Researcher: The target is YdaS, a Cro-superfamily DNA-binding transcriptional regulator from Hyphomicrobiales, possibly just one domain: MNVVLAFALRKAGGRIALAKKLNISPQAISQWREVPVHRVLEIERITGLSRSDLRPDIYPPHDDPRSVA

The starting antibody Fv is: VH: EVQLQQSGPELEKPGASVKISCKASGYTLDTLFSNWVKQSNGKSLEWIGNIDPDDGDTSYNQKFKGRATLTVDKSSSTAYMQLKSLTSEDSAVYYCARIEEKHMAIVYWGQGTTLTVSS VL: DIQMTQSPASLSASVGETVTITCRASKNVYRKLAWYQQKQGKSPQLLVYNGRFLLEGVPSRFSGSGSGTQFSLKINSLQPEDFGSYYCQHHKDVRGTFGGGTKLEIK

Predicted structure:
């Protein structure tokens, strides 16, 4: 489990609470090692952790050289 | 701000057990896990394991599995590390430490607990 | 687990010199690498996180770089207060392992 996923679970109220909010099983979340790409924006909304923190490989921070902003 | 206060120095004989405490104070909601780290002779840092202070879930470095036991007491905000079957190679400074949300890395360290194992 | 290989193990340099310490991960840690400074008798202190970001209060003569498996910590214009030990640690997952450390001594 990566560190940002561990914080996302904590902020959502645990694995069961996050599963309810995502309308998936807790067992599906148990398979995650990182936040899935198709869940990043939804988990950002639920947890307040930015998309750039959740998946910096997909959503670079604005001050990242790979970003135009 | 989080402060981690560890129990004092320990002197033990080979074959004994030791239990080191780490009391957290301050705002801990933006922190994750109580981590334990061994430092031998002021040199290498070894991650021993961690425990989630909220649900007691643990992970261990394979080198310490079966000899190290991590526990928490929620009512006193205190984490514990027990190390069994001590040898002289266990003589080290032991730290507790917490990951902090903004940095996603360890920021808060206890002051360290020196363990001496000698016959 | 991800193994961290740090070099050099020790380094001697004069005040005003520039030094570089390197760290290699056995697996991709993306940019999730931290650098710590430890002065004698003290706990480690975070200097750099996410490969290149300085903690508040860390002098700008420190810089981190790298991604994936190769990382460096550079100290420009070395000051007397910079001697001590330096450690890398990945923070990609909750099982963060450390490099073997670099002892920086002033000539």
């Amino acid at each position: 489990m990566n560190v940002v996923l561990a914080f996302a679970l904590r902020k959502a109220g645990g694995r069961i609470a996050l599963a309810k909010k995502l309308n998936i099983s807790p067992q599906a979340i148990s398979q995650w090692r990182e936040v899935p790409v198709h869940r990043v924006l939804e988990i950002e909304r639920i947890t307040g952790l930015s998309r750039s923190d959740l998946r910096p490989d997909i959503y670079p921070p604005h001050d990242d050289p790979r970003s135009v902003a | 701000e989080v402060q981690l206060q560890q129990s004092g120095p320990e002197l033990e004989k080979p074959g004994a057990s030791v239990k080191i405490s780490c009391k957290a104070s301050g705002y801990t909601l933006d922190t994750l896990f109580s981590n334990w780290v061994k430092q031998s002779n002021g040199k290498s840092l070894e991650w021993i394991g961690n425990i989630d202070p909220d649900d007691g879930d643990t992970s261990y470095n394979q080198k310490f599995k079966g000899r190290a036991t991590l526990t928490v007491d929620k009512s006193s905000s205190t984490a514990y590390m027990q190390l069994k079957s001590l040898t002289s190679e266990d003589s080290a400074v032991y730290y507790c430490a917490r990951i902090e949300e903004k940095h996603m890395a360890i920021v808060y360290w206890g002051q360290g607990t020196t363990l001496t194992v000698s016959s | 687990d991800i193994q961290m290989t740090q070099s050099p193990a020790s380094l001697s340099a004069s005040v005003g010199e520039t030094v570089t310490i390197t760290c290699r991960a056995s697996k991709n840690v993306y940019r999730k690498l931290a650098w710590y400074q430890q002065k004698q008798g003290k706990s480690p202190q975070l200097l750099v996180y996410n490969g290149r970001f300085l903690l508040e209060g860390v002098p700008s003569r420190f810089s981190g770089s790298g991604s994936g498996t190769q990382f460096s910590l550079k100290i420009n214009s070395l000051q007397p207060e910079d001697f001590g030990s330096y450690y890398c640690q990945h923070h990609k997952d909750v099982r963060g392992t450390f490099g073997g450390g670099t002892k920086l001594e002033i000539k």

How does it sit?

Modeller: All structures and binding changes here are computed, not measured, and numbering is sequential along each chain. Heavy Leu32, Phe33, Ile99 and Met104 cover a helical target patch of Val3, Val4, Ala6 and Phe7. Heavy Asp54 and Glu101 form salt bridges with target Arg10 and Lys11, respectively. Light CDR3 hydrogen-bonds to the target's N-terminal backbone, and light Arg31 pairs with target Asp64.

Researcher: Is light p.Lys92Leu predicted to be better, worse or a tie?

Modeller: Better, so it becomes the running best. Both residues make the same backbone hydrogen bond from CDR3 to target Val3, so the contacts leave the gain unexplained.

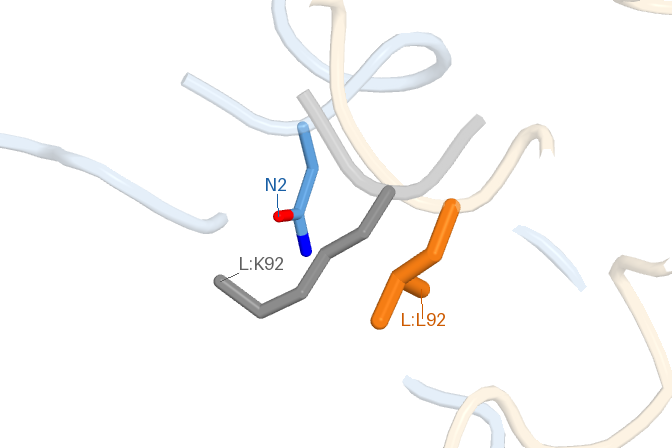
Light p.Lys92Leu beside target Asn2, with the old side chain gray, the new one orange and the target blue. Each close-up shows one of several predicted models, with close polar atoms joined by dashes; some don't hold up in repeat predictions, and the text doesn't count them.

Researcher: Characterise the predicted binding of heavy p.Glu101Ile/light p.Arg31Val.

Modeller: Greatly impaired, and neither swap stays. Heavy Glu101, in CDR3, lay against target Phe7 and paired with Lys11, while light Arg31, in CDR1, touched target Pro61. The new complex cannot be placed reliably. Losing the charges may matter, but the swaps' effects are inseparable.

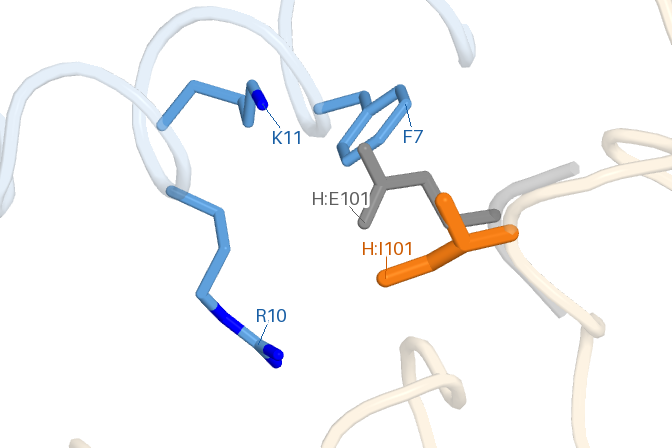
Heavy p.Glu101Ile with target Phe7, Arg10 and Lys11.

Researcher: Would light p.Tyr30Phe/p.Leu92Tyr hurt the grip?

Modeller: No, predicted binding holds about steady, and the running best stands. Either ring at light 30 rests on target Pro56 and Asp57. Light Tyr92 keeps the backbone bond and adds contact with target Asn2. Light Val94 gains packing on target Met1, but heavy Ile99 loses it on Val3.

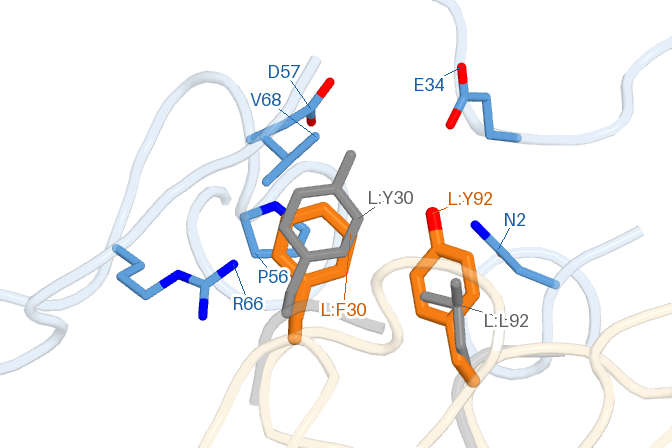
Light p.Tyr30Phe/p.Leu92Tyr with target residues including Asn2, Pro56 and Asp57.

Researcher: How would you tag heavy p.Leu29Glu/p.Asp30Thr?

Modeller: Predicted better, and both CDR1 swaps join the running best. Heavy 29 keeps its hydrogen bond to target Arg10 through the backbone. Heavy Thr30 grazes target Arg10 as well as Phe7, and heavy Leu32 now also leans on Arg10. A snugger fit around that arginine may help, though neither swap earns sole credit.

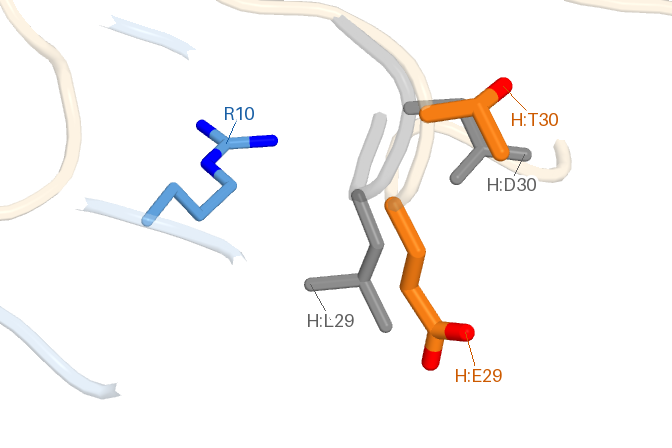
Heavy p.Leu29Glu/p.Asp30Thr with target Arg10.

Researcher: What binding outcome is expected for heavy p.Glu101Tyr?

Modeller: Impaired, so glutamate stays. Tyrosine still meets target Phe7 but gives up the packing and salt bridge with Lys11. A neutral ring apparently cannot replace that charge pairing.

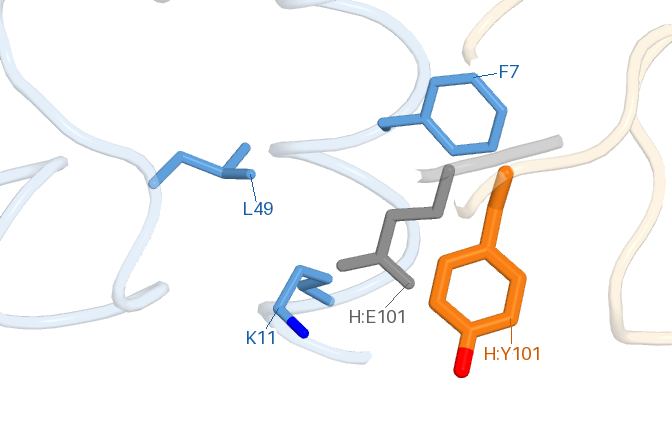
Heavy p.Glu101Tyr with target Phe7, Lys11 and Leu49.

Researcher: Would heavy p.Leu32Glu weaken the hold?

Modeller: Yes, predicted binding falls sharply, so leucine stays. Glutamate gains a salt bridge with target Arg10 and still touches Phe7, but loses Ala6, while heavy Glu29 loses its bond to Arg10. Putting a charge against this nonpolar patch probably costs more than the bridge repays.

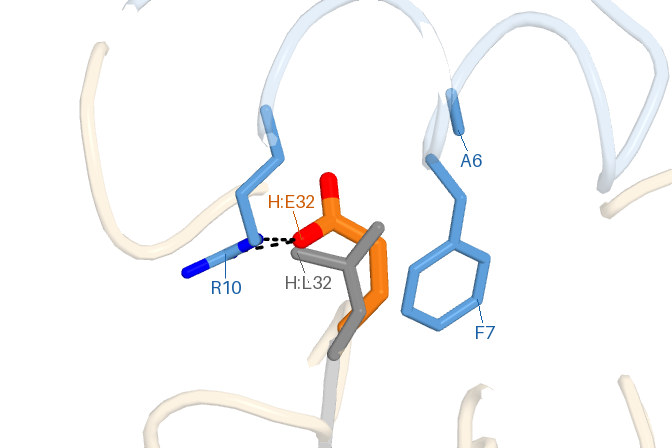
Heavy p.Leu32Glu with target Ala6, Phe7 and Arg10.

Researcher: Better, worse or a tie for heavy p.Phe33Trp?

Modeller: Worse in the prediction, so phenylalanine remains. Both rings sit on target Ala6. Tryptophan may be too bulky here, though the contacts themselves show no cause.

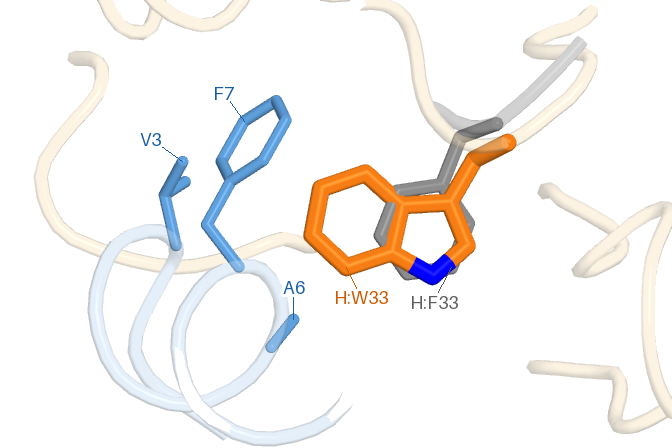
Heavy p.Phe33Trp with target Val3, Ala6 and Phe7.

Researcher: Describe the modelled binding with light p.Tyr30Phe alone.

Modeller: Essentially unchanged, and the swap is not kept. The ring still lies on target Pro56 and Asp57, suggesting the hydroxyl is dispensable, although heavy Leu32 loses its packing on target Arg10.

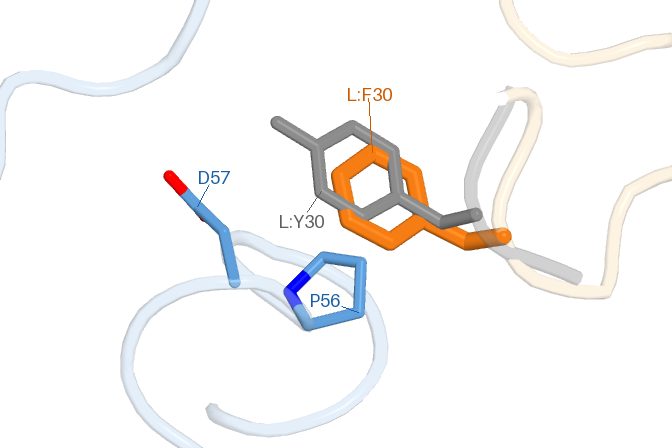
Light p.Tyr30Phe with target Pro56 and Asp57.

Researcher: Does light p.Leu92Gln loosen the grip?

Modeller: Yes, it is predicted to weaken binding and is dropped. In the running best, light Leu92 now rests against target Asn2. Glutamine keeps the backbone bond to Val3 but loses that packing, and heavy Ile99 loses its own on target Val3.

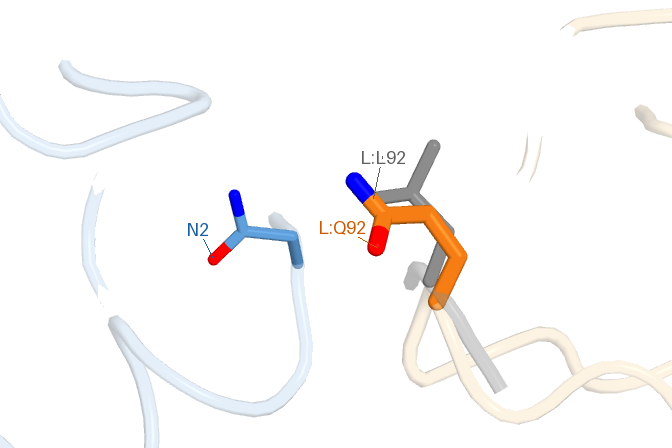
Light p.Leu92Gln with target Asn2.

Researcher: Which tag fits light p.Leu92Met?

Modeller: Much worse, by prediction, so leucine stays. Methionine also keeps the backbone bond and loses target Asn2, which light Asp93 picks up. Being nonpolar seems insufficient, and shape may matter, but the contacts do not explain so large a drop.

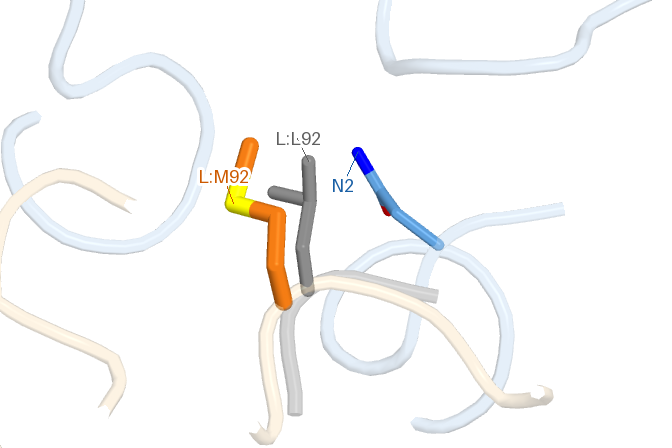
Light p.Leu92Met with target Asn2.

Researcher: Characterise the computed outcome of heavy p.Pro53Leu/light p.Asp93Glu.

Modeller: Improved binding, and both enter the running best. Heavy 53, in CDR2, has no lasting target contact either way, and either acid at light 93 only brushes target Met1, Asn2 and Val3. The contacts reveal neither the cause nor which swap matters.

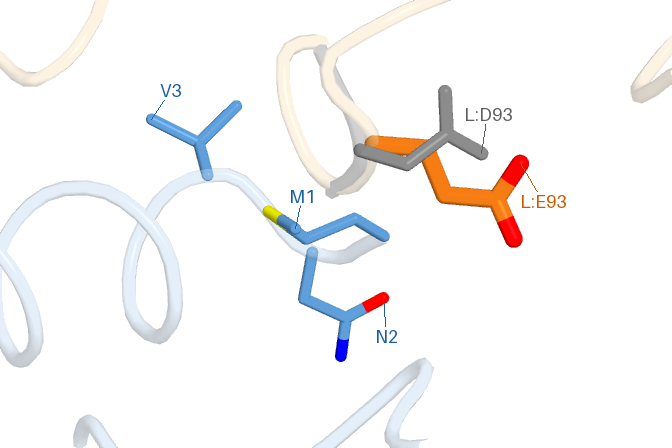
Light p.Asp93Glu with target Met1, Asn2 and Val3.

Researcher: Would heavy p.Thr28Ile hurt binding?

Modeller: No, it is predicted to improve it, giving a new running best. Neither residue at this CDR1 position consistently touches the target, and heavy Met104 even loses packing on target Val3. Any benefit is presumably indirect, perhaps through loop shape.

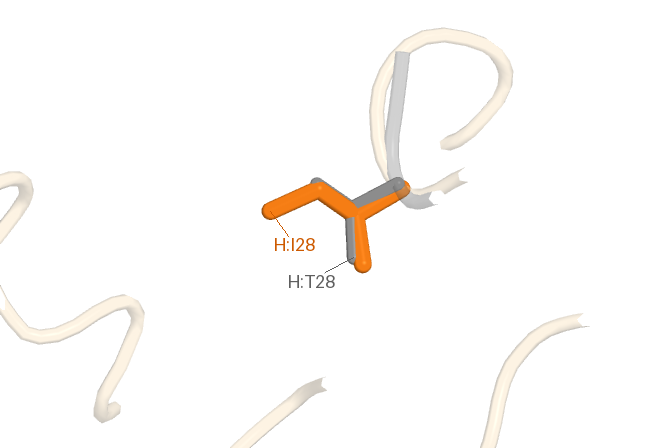
Heavy p.Thr28Ile, with no target residue near enough to draw.

Researcher: How do you tag heavy p.Leu32Glu/light p.Glu93Met?

Modeller: Predicted far worse, and both are discarded. Heavy 32 trades its packing on target Ala6, Phe7 and Arg10 for a backbone hydrogen bond to Arg10. Heavy Thr31 and Asp52 gain contacts with that arginine, while heavy Glu29 loses its bond. Light 93 still only skims the target's N-terminus. The earlier result for p.Leu32Glu alone makes it the likelier cause.

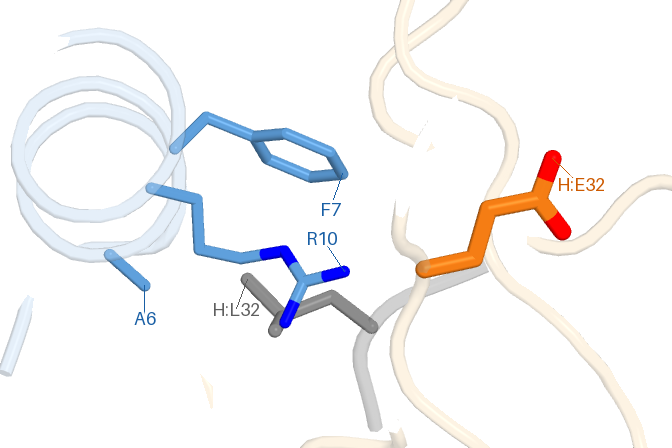
Heavy p.Leu32Glu with target Ala6, Phe7 and Arg10.

Researcher: What happens to predicted binding with light p.Arg31Val/p.Leu92Phe?

Modeller: It is impaired, so the running best stands. Light Arg31 lay along target Asp63 and Asp64, binding Asp63 by a salt bridge and a hydrogen bond to its backbone. Short, neutral valine loses all of this, and light Arg52 also loses its bridge to Asp63. Light Phe92 keeps its backbone bond but misses target Asn2, so either swap could contribute.

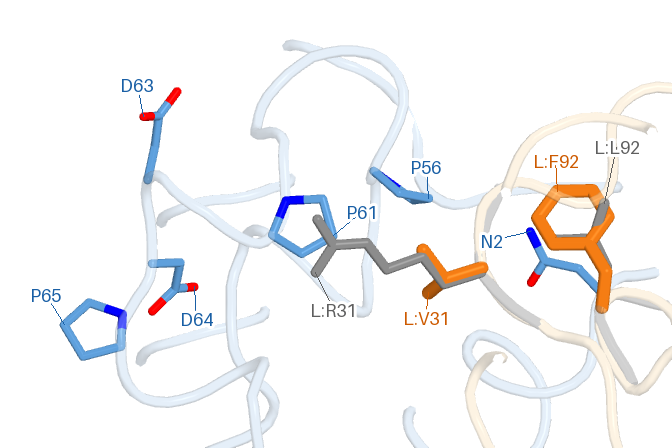
Light p.Arg31Val/p.Leu92Phe with target residues including Asn2, Asp63 and Asp64.

Researcher: Would heavy p.Ala105Thr cost any grip?

Modeller: No, binding is expected to stay about level, and the swap is not carried forward. This CDR3 position has no stable target contact with either residue.

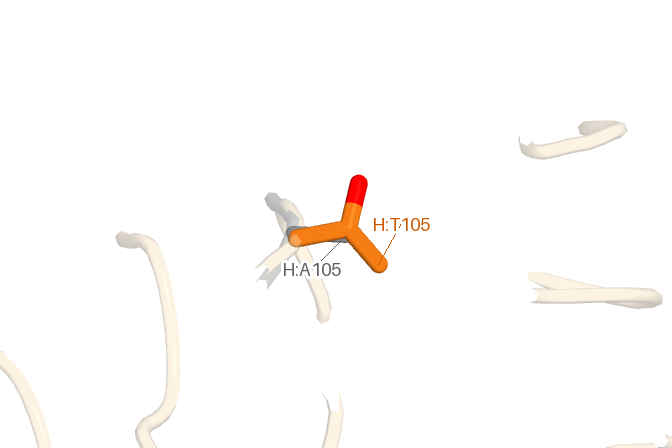
Heavy p.Ala105Thr, with no target residue close enough to show.

Researcher: Tag light p.Arg52Ile/p.Leu92Ile as better, worse or a tie.

Modeller: Far worse in the prediction, and neither is kept. Light 52, in CDR2, loses its salt bridge to target Asp63. Light Ile92 retains the backbone bond to target Val3 but not the packing on Asn2. Both losses are plausible contributors.

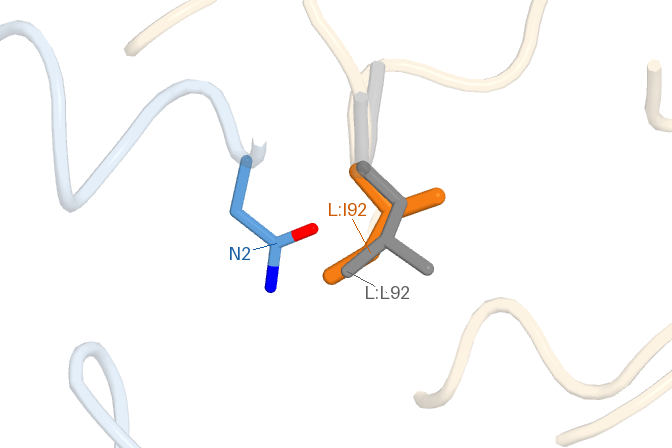
Light p.Leu92Ile with target Asn2.

Researcher: Which design comes out best overall?

Modeller: The one carrying heavy p.Thr28Ile/p.Leu29Glu/p.Asp30Thr/p.Pro53Leu and light p.Lys92Leu/p.Asp93Glu. It is predicted to bind far better than the start, with a confidently modelled interface.

Its sequence is: VH: EVQLQQSGPELEKPGASVKISCKASGYIETTLFSNWVKQSNGKSLEWIGNIDLDDGDTSYNQKFKGRATLTVDKSSSTAYMQLKSLTSEDSAVYYCARIEEKHMAIVYWGQGTTLTVSS VL: DIQMTQSPASLSASVGETVTITCRASKNVYRKLAWYQQKQGKSPQLLVYNGRFLLEGVPSRFSGSGSGTQFSLKINSLQPEDFGSYYCQHHLEVRGTFGGGTKLEIK

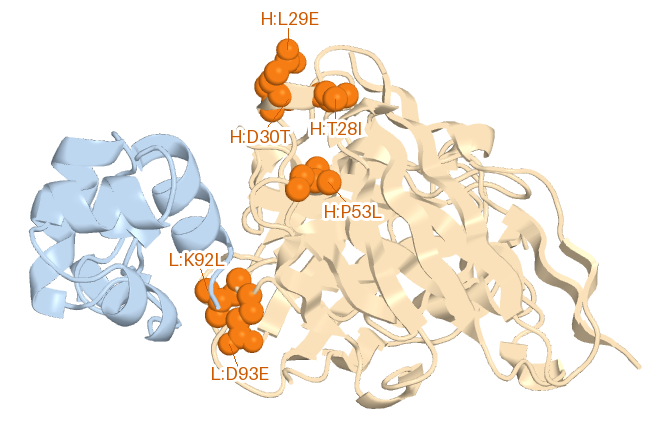
The whole final complex, with the target pale blue, the binder pale orange and side chains differing from the start as orange spheres.

Researcher: So what does this target want from a binder?

Modeller: The predictions favor nonpolar cover for the target's Val4, Ala6 and Phe7 patch, supplied by heavy Leu32, Phe33, Ile99 and Met104. Around it they favor complementary charges. Heavy Asp54 and Glu101 meet target Arg10 and Lys11, light Arg31 and Arg52 meet target Asp63, and light Lys32 meets target Asp53. Of these, only Glu101 is tested alone.

Backbone bonds run from heavy 29 and 31 to target Arg10, and from light 92 and 94 to the target's N-terminus. Light 92 favors leucine, with tyrosine apparently tolerated, and light 30 accepts tyrosine or phenylalanine. Positions without direct contact can matter too, as isoleucine at heavy 28 suggests.

The predictions argue against glutamate at heavy 32, tryptophan at heavy 33, glutamine or methionine at light 92, and replacing the salt-bridging residues with uncharged ones.